# Tuning a nanobody against a CENP-V/GFA protein

The target is a CENP-V/GFA domain-containing protein from Dikarya.

Target sequence: MAQGGCMCGNVRYTIEGDPVMQALCHCVDCRKITGSTYSTNSIYPESGFKVTQGTTKTHSKTADGGNTITSHFCPDCGSTMWREGPSFPGLKIVKTGTLDDVNALANAKPGAELYAPTRVSWVAAVEGAEQKQGMS

Starting nanobody, numbered sequentially along the chain: QVQLVESGGGLVQAGGSLRLSCAASGFTSSIKYTAWYRQAPGKEREWVAAIVRGDSYTKYADSVKGRFTISRDNAKNTVYLQMNSLKPEDTAVYYCYVLPRGIYWGQGTQVTVSA

Here is the predicted structure of the unmutated complex.
């Protein structure tokens, strides 16, 4: 069972089970959400995901193709912890860096890079990861 | 070399049943998640059902809950969608997608439900 939360500690969550997918996403929205070159994601079944403390604030945006995606973030410190929406029914797209385990990122080598053509030129592709044009 | 092939579509009377198959081949990693979507003429693609390998977690859109059942045959790397009590509004092209290491879509199979 994994545990995680926001920077200030006000929002906490737990996860049972393994992720179904681990990916980097190079899209512009992920850059803005993280303030970085890409987001690092571990995608888990919702059946094992629980908020154990606090309440998130949400922001919803309609992506290209008409599907809504909703970001869950801490209202106090602004950390985005997961996203969800009908493009990934039954799943939570967890930002891997919000997990407590200091080895979480090291153990989360992505199998795919989404929106790979948008990758910043000075960031190397992850060896062995599938390079996707967009979500697919 | 990866392929997803949907099959089992066809023409059926309202109240009837069909079973769709999503057969996967050429994947080097195990498929951990499969979802079915559908798209009716002039409509946006909408999700229908999803299944997670391992814990057998399933989820259904409200419009199909109680009528459709998603299941898997891990030995054949195949996921099924059993569609019962079909209605004309279920008429659509049905697509599956899977999450091995990325998102892969099939070409779709047509389901037509006549009144």
């Amino acid at each position: 069972m994994a545990q995680g939360g926001c920077m200030c500690g006000n929002v906490r969550y737990t996860i049972e089970g393994d992720p179904v997918m681990q990916a980097l996403c190079h899209c512009v929205d992920c850059r803005k959400i993280t303030g970085s070159t890409y987001s690092t994601n571990s995608i888990y079944p919702e059946s094992g995901f629980k908020v154990t403390q606090g309440t998130t604030k949400t922001h919803s945006k309609t992506a290209d193709g008409g599907n809504t995606i909703t970001s869950h973030f801490c209202p106090d410190c602004g950390s985005t912890m997961w996203r969800e929406g009908p493009s990934f029914p039954g799943l939570k797209i967890v930002k891997t860096g919000t997990l407590d385990d200091v080895n979480a990122l090291a153990n989360a080598k992505p199998g795919a890079e989404l929106y790979a053509p948008t990758r910043v030129s000075w960031v190397a592709a992850v060896e062995g990861a599938e390079q996707k044009q967009g979500m697919s | 070399q990866v392929q997803l092939v949907e099959s089992g579509g066809g023409l059926v009377q309202a109240g009837g049943s069909l079973r769709l198959s999503c057969a996967a081949s050429g994947f080097t990693s195990s498929i951990k998640y499969t979802a079915w979507y559908r798209q009716a003429p002039g409509k946006e693609r909408e999700w229908v059902a999803a299944i997670v390998r391992g814990d057998s977690y399933t989820k259904y859109a409200d419009s199909v809950k109680g009528r459709f059942t998603i299941s898997r045959d891990n030995a054949k790397n195949t996921v099924y969608l059993q569609m019962n009590s079909l209605k004309p509004e279920d008429t659509a092209v049905y697509y599956c997608y899977v999450l091995p290491r990325g998102i892969y879509w099939g070409q779709g199979t047509q389901v037509t439900v006549s009144a």

Structures and effects on binding are all computed, reflecting a model's judgment of each interface rather than any measurement.

## The CDR1 and CDR2 loops

What does Tyr33Ile do in CDR1?

Prediction: It is expected to hurt badly. Tyr33 packs against the target's Val20 and Leu91 and hydrogen-bonds to the backbone of its Pro89. With isoleucine, the model cannot place the nanobody reliably, which suggests that a short, branched side chain is a poor substitute for the ring.

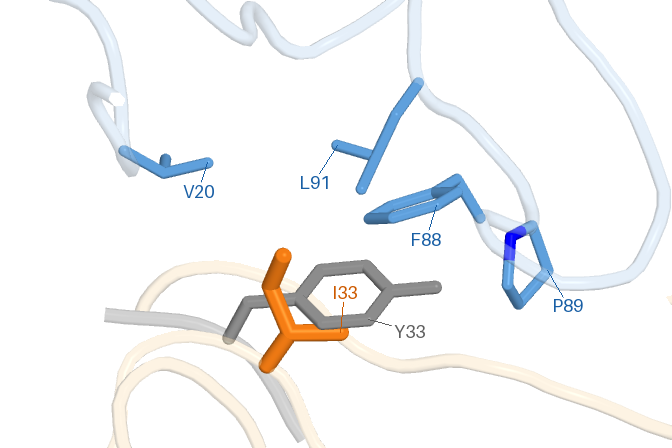
Tyr33Ile near Val20, Pro89 and Leu91, with the old side chain in gray, the new one in orange and target residues in blue. In every panel, a dashed line is a polar contact in that particular model; the description keeps to bonds found in a majority of the models.

How does Tyr57Leu fare in CDR2?

Prediction: This substitution is expected to hurt. Tyr57 lies against the target's Glu46 and Ser47 and hydrogen-bonds to Glu46. Leucine touches Pro45 and Ser47 but leaves Glu46, so it may cover this helical patch less well, despite new contacts elsewhere.

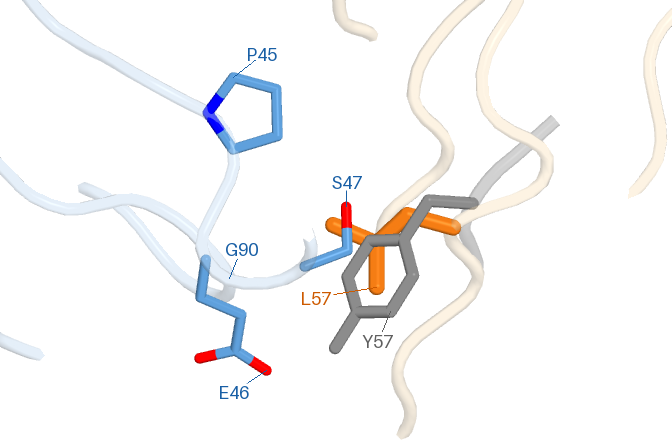
Tyr57Leu beside the target's Pro45, Glu46 and Ser47.

## Along CDR3

What follows from Leu99Lys?

Prediction: Expect it to hurt severely. Leu99 rests on the target's Met21 and Phe88, whereas the lysine variant has no dependable binding pose. Burying a charge among these nonpolar side chains is probably costly.

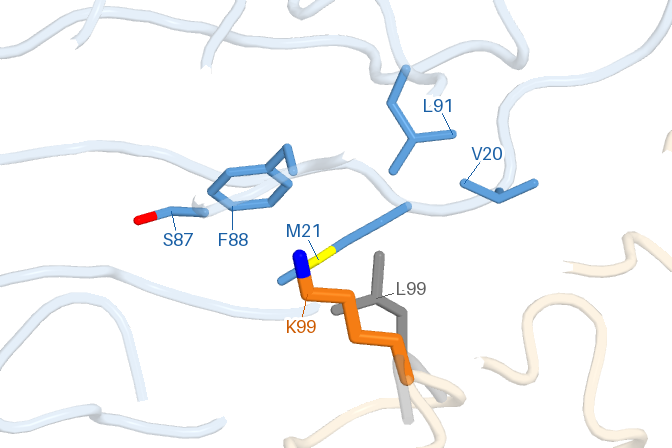
Leu99Lys near the target's Val20, Met21 and Phe88.

And Tyr97Trp, at the base of the loop?

Prediction: Tryptophan is expected to hurt. It packs on the target's Phe88 but gives up tyrosine's hydrogen bond to the Ser87 backbone. The nanobody's Asp55 also loses its bond to the target's Ser47. Extra packing apparently does not repay these losses.

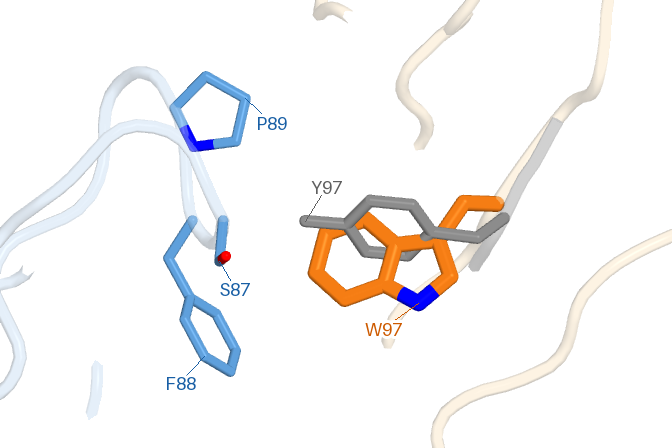
Tyr97Trp beside the target's Ser87, Phe88 and Pro89.

What if Tyr97Thr comes together with Arg101Leu?

Prediction: The pair is expected to hurt. Thr97 makes no lasting target contact, so the bond to Ser87 is again missing. Position 101 trades packing on the target's Gly111 for a backbone hydrogen bond to its Lys132. The nanobody's Tyr37, Lys59 and Tyr104 shed contacts too, and neither substitution can be blamed alone.

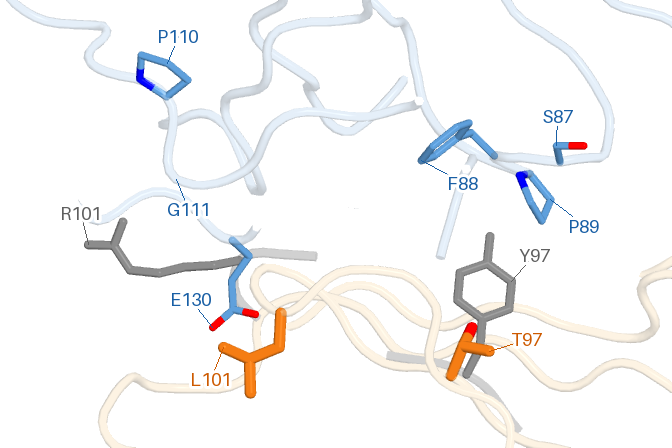
Tyr97Thr and Arg101Leu with the target's Ser87, Phe88, Gly111 and Glu130.

What is the effect of Gly102Tyr?

Prediction: It is expected to hurt a great deal. Gly102 only grazes the target's Met21, Ala112, Glu130 and Lys132. The new ring packs on Glu130, while the nanobody's Tyr104 loses both its packing and its hydrogen bond there. A bulky residue seems to crowd out its neighbor.

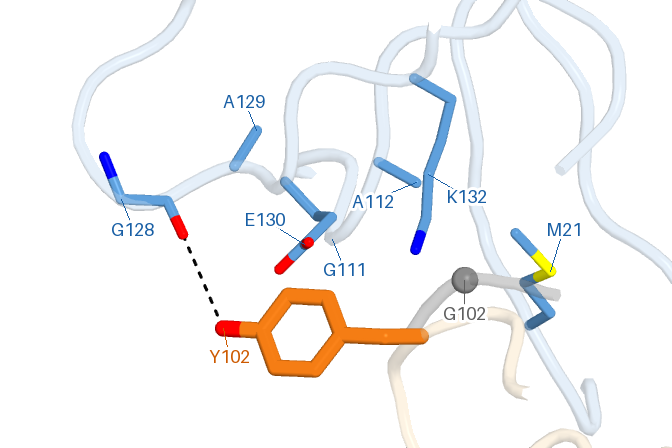
Gly102Tyr among the target's Met21, Ala112, Glu130 and Lys132.

## Back to CDR1 and CDR2

How does Tyr33Phe combined with Ser56Gly compare with the starting nanobody?

Prediction: Together they are expected to help, and this variant becomes the working design. Phe33 lacks the hydrogen bond to the target's Pro89 but packs against that residue, as well as Val20 and Leu91. Neither serine nor glycine at 56 holds a target contact. Elsewhere, the nanobody's Arg101 gains packing on the target's Glu130 and a bond to its Gly128 backbone. The benefit cannot be assigned to either substitution separately.

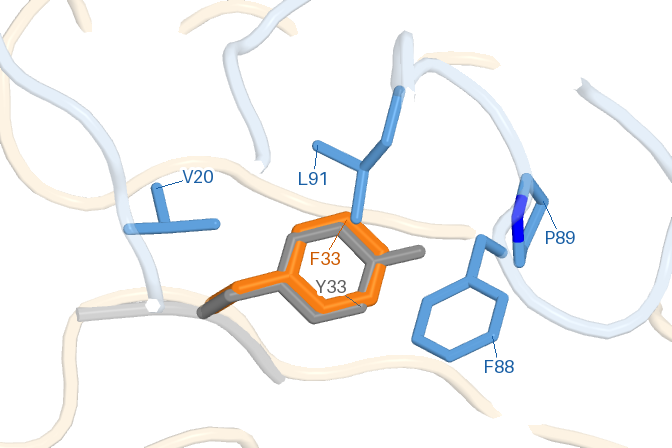
Tyr33Phe near the target's Val20, Pro89 and Leu91.

What about Ser29Gly in CDR1?

Prediction: No appreciable change is expected, so Ser29 stays. Neither residue steadily engages the target, which may explain the tolerance, although the nanobody's Leu99 slips off the target's Phe88.

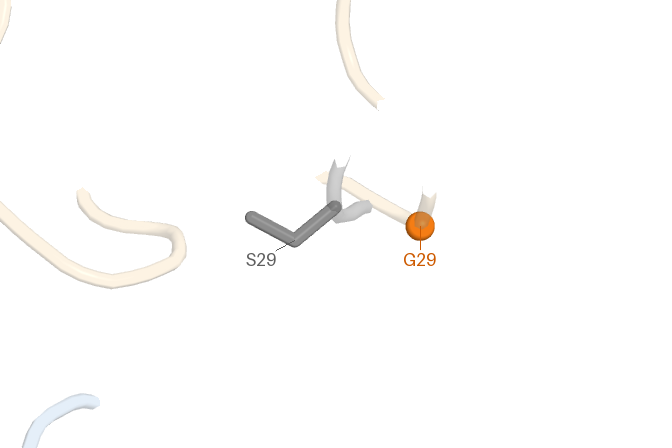
Ser29Gly, with no target residue close enough to draw.

## The middle of CDR3

Where does Gly102Ala leave the working design?

Prediction: Alanine is expected to help and is carried forward. Like glycine, it brushes the target's Met21, Ala112 and Lys132, and it now skims Glu130 too. The nanobody's Trp105 gains a hydrogen bond to the target's Ser136, while its Leu99 and Arg101 lose packing on Phe88 and Glu130, respectively. These mixed shifts do not clearly explain the gain. A methyl group may steady the loop without the crowding a tyrosine causes.

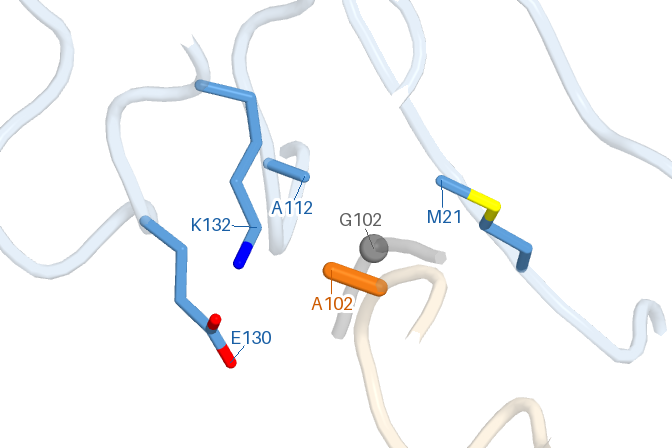
Gly102Ala among the target's Met21, Ala112, Glu130 and Lys132.

What happens with Leu99Ile?

Prediction: This one is expected to help, and it joins the working design. Leucine now packs only on the target's Met21, whereas isoleucine reaches both Met21 and Val20. It stays nonpolar, unlike lysine, and its branching probably suits this stretch of strand better.

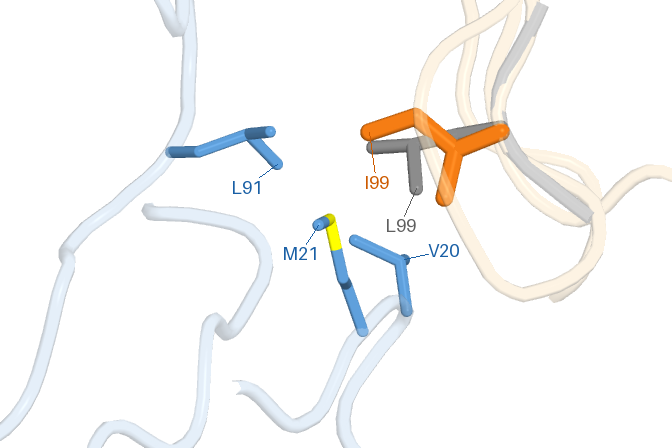
Leu99Ile near the target's Val20, Met21 and Leu91.

## Rings and edges across the loops

How do Phe33Leu and Ile103Leu perform together?

Prediction: They are expected to hurt heavily. In CDR3, Leu103 keeps isoleucine's contacts with the target's Phe88, Met135 and Ser136. Leu33 holds on to the target's Leu91 but lets go of Val20 and Pro89, and the framework's Trp47 loses the target's Pro86. Losing the ring is the likelier cause, given the Ile33 result, but the pairing leaves that unproven.

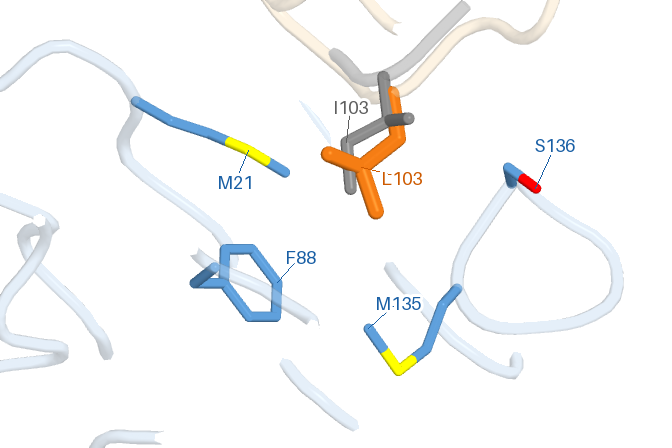
Ile103Leu near the target's Phe88, Met135 and Ser136.

What does the reversal Phe33Tyr do?

Prediction: Binding is expected to stay about level, and Phe33 is kept. Tyrosine packs on the same target residues, Val20, Pro89 and Leu91, and restores the bond to the Pro89 backbone. The ring appears to matter more than the hydroxyl, which also cautions against crediting phenylalanine alone for the earlier gain.

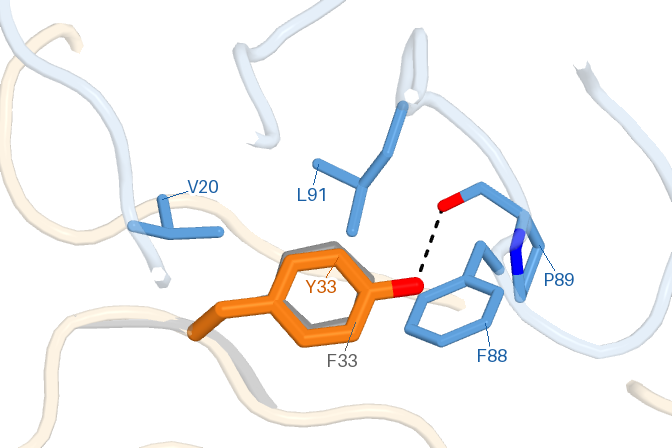
Phe33Tyr near the target's Val20, Pro89 and Leu91.

How about Tyr104Ile at the end of CDR3?

Prediction: It is expected to make little difference and is not adopted. Tyrosine packs on and hydrogen-bonds to the target's Glu130, while isoleucine has no steady partner. Those contacts seem dispensable here, so their loss may not be the whole explanation for Gly102Tyr.

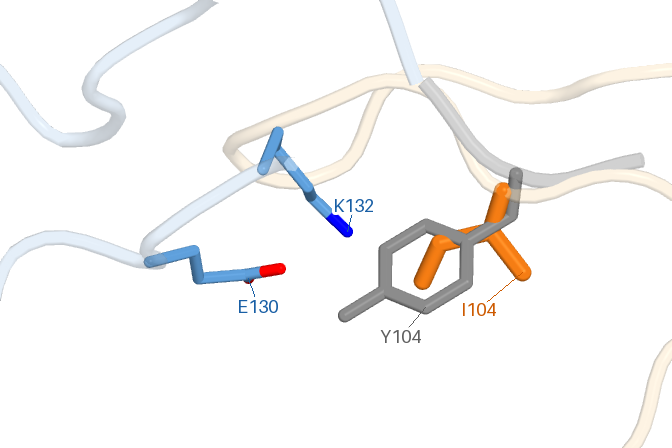
Tyr104Ile near the target's Glu130 and Lys132.

What comes of Tyr57Phe?

Prediction: The expected effect is neutral, so Tyr57 remains. Phenylalanine drops the hydrogen bond to the target's Glu46 but still packs on Glu46 and Ser47, and the nanobody's Ile103 picks up the target's Met21. Set beside the leucine variant, this points to the ring as the useful feature.

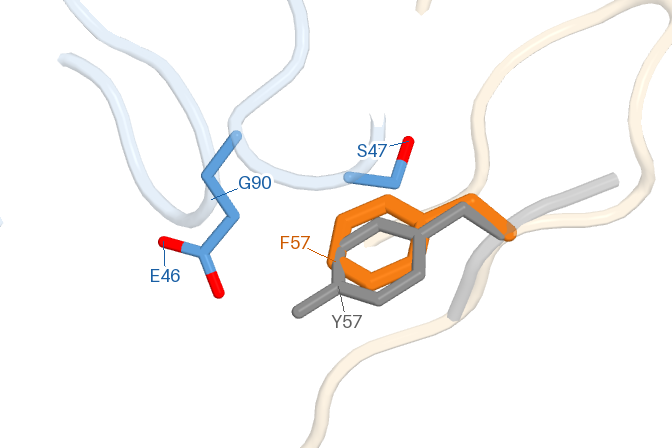
Tyr57Phe beside the target's Glu46 and Ser47.

What does Pro100Ile bring to CDR3?

Prediction: It is expected neither to help nor to hurt, and proline stays. Both residues make only glancing contact with the target's Val20, so little seems to rest on this side chain. The nanobody's Ile103 gains packing on the target's Met21, while its Tyr104 loses packing on Glu130.

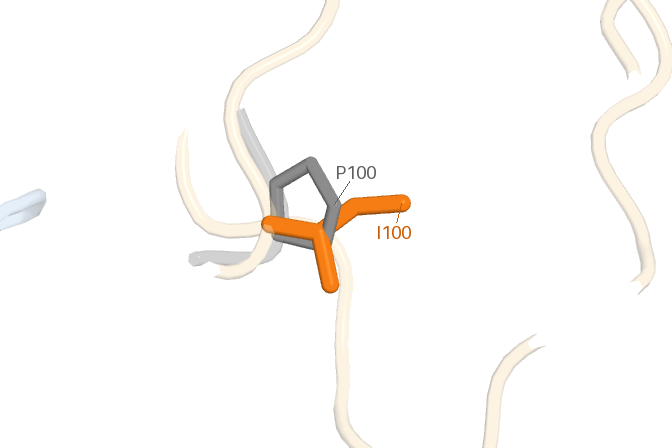
Pro100Ile, with no target residue near enough to draw.

And Lys32Phe in CDR1?

Prediction: Phenylalanine is expected to hurt, so Lys32 stays. Both pack on the target's Val20, and the nanobody's Ile99 even gains contact with the target's Phe88. The contacts do not account for this result.

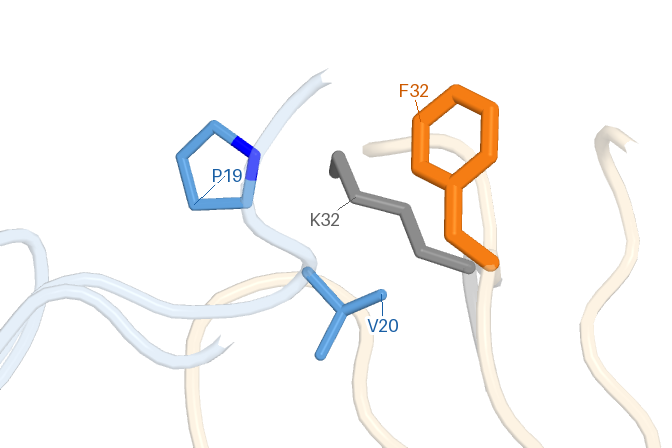
Lys32Phe beside the target's Pro19 and Val20.

## The whole interface

The best design carries Tyr33Phe, Ser56Gly, Leu99Ile and Gly102Ala. It is predicted to bind far better than the starting nanobody, with a confidently modelled interface.

Final sequence: QVQLVESGGGLVQAGGSLRLSCAASGFTSSIKFTAWYRQAPGKEREWVAAIVRGDGYTKYADSVKGRFTISRDNAKNTVYLQMNSLKPEDTAVYYCYVIPRAIYWGQGTQVTVSA

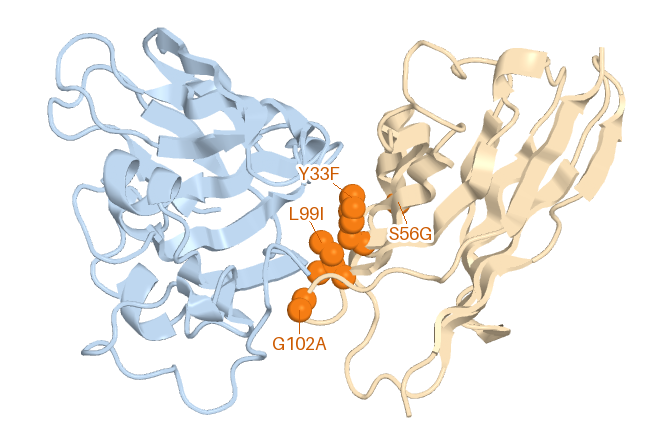
The final complex, with the target in pale blue, the nanobody in pale orange and the changed side chains as orange spheres.

The predictions favor nonpolar cover for the target's Val20, Met21, Pro89 and Leu91, supplied by phenylalanine or tyrosine at nanobody position 33 and isoleucine at 99. They also favor a ring at 57 against the target's Glu46 and Ser47, tyrosine at 97 bonding to its Ser87 backbone, a small alanine at 102, and lysine over phenylalanine at 32.

The nanobody's Tyr37 and Trp47 hold the target loop from Pro86 to Pro89, Lys59 forms a salt bridge with the target's Glu46, and Ile103 packs on its Phe88, Met135 and Ser136, though none of these is tested alone. Nanobody positions 29, 100 and 104 tolerate the substitutions tried. The predictions argue against aliphatic replacements for the rings at 33 and 57, a positive charge at 99, giving up the tyrosine at 97, and bulk at 102.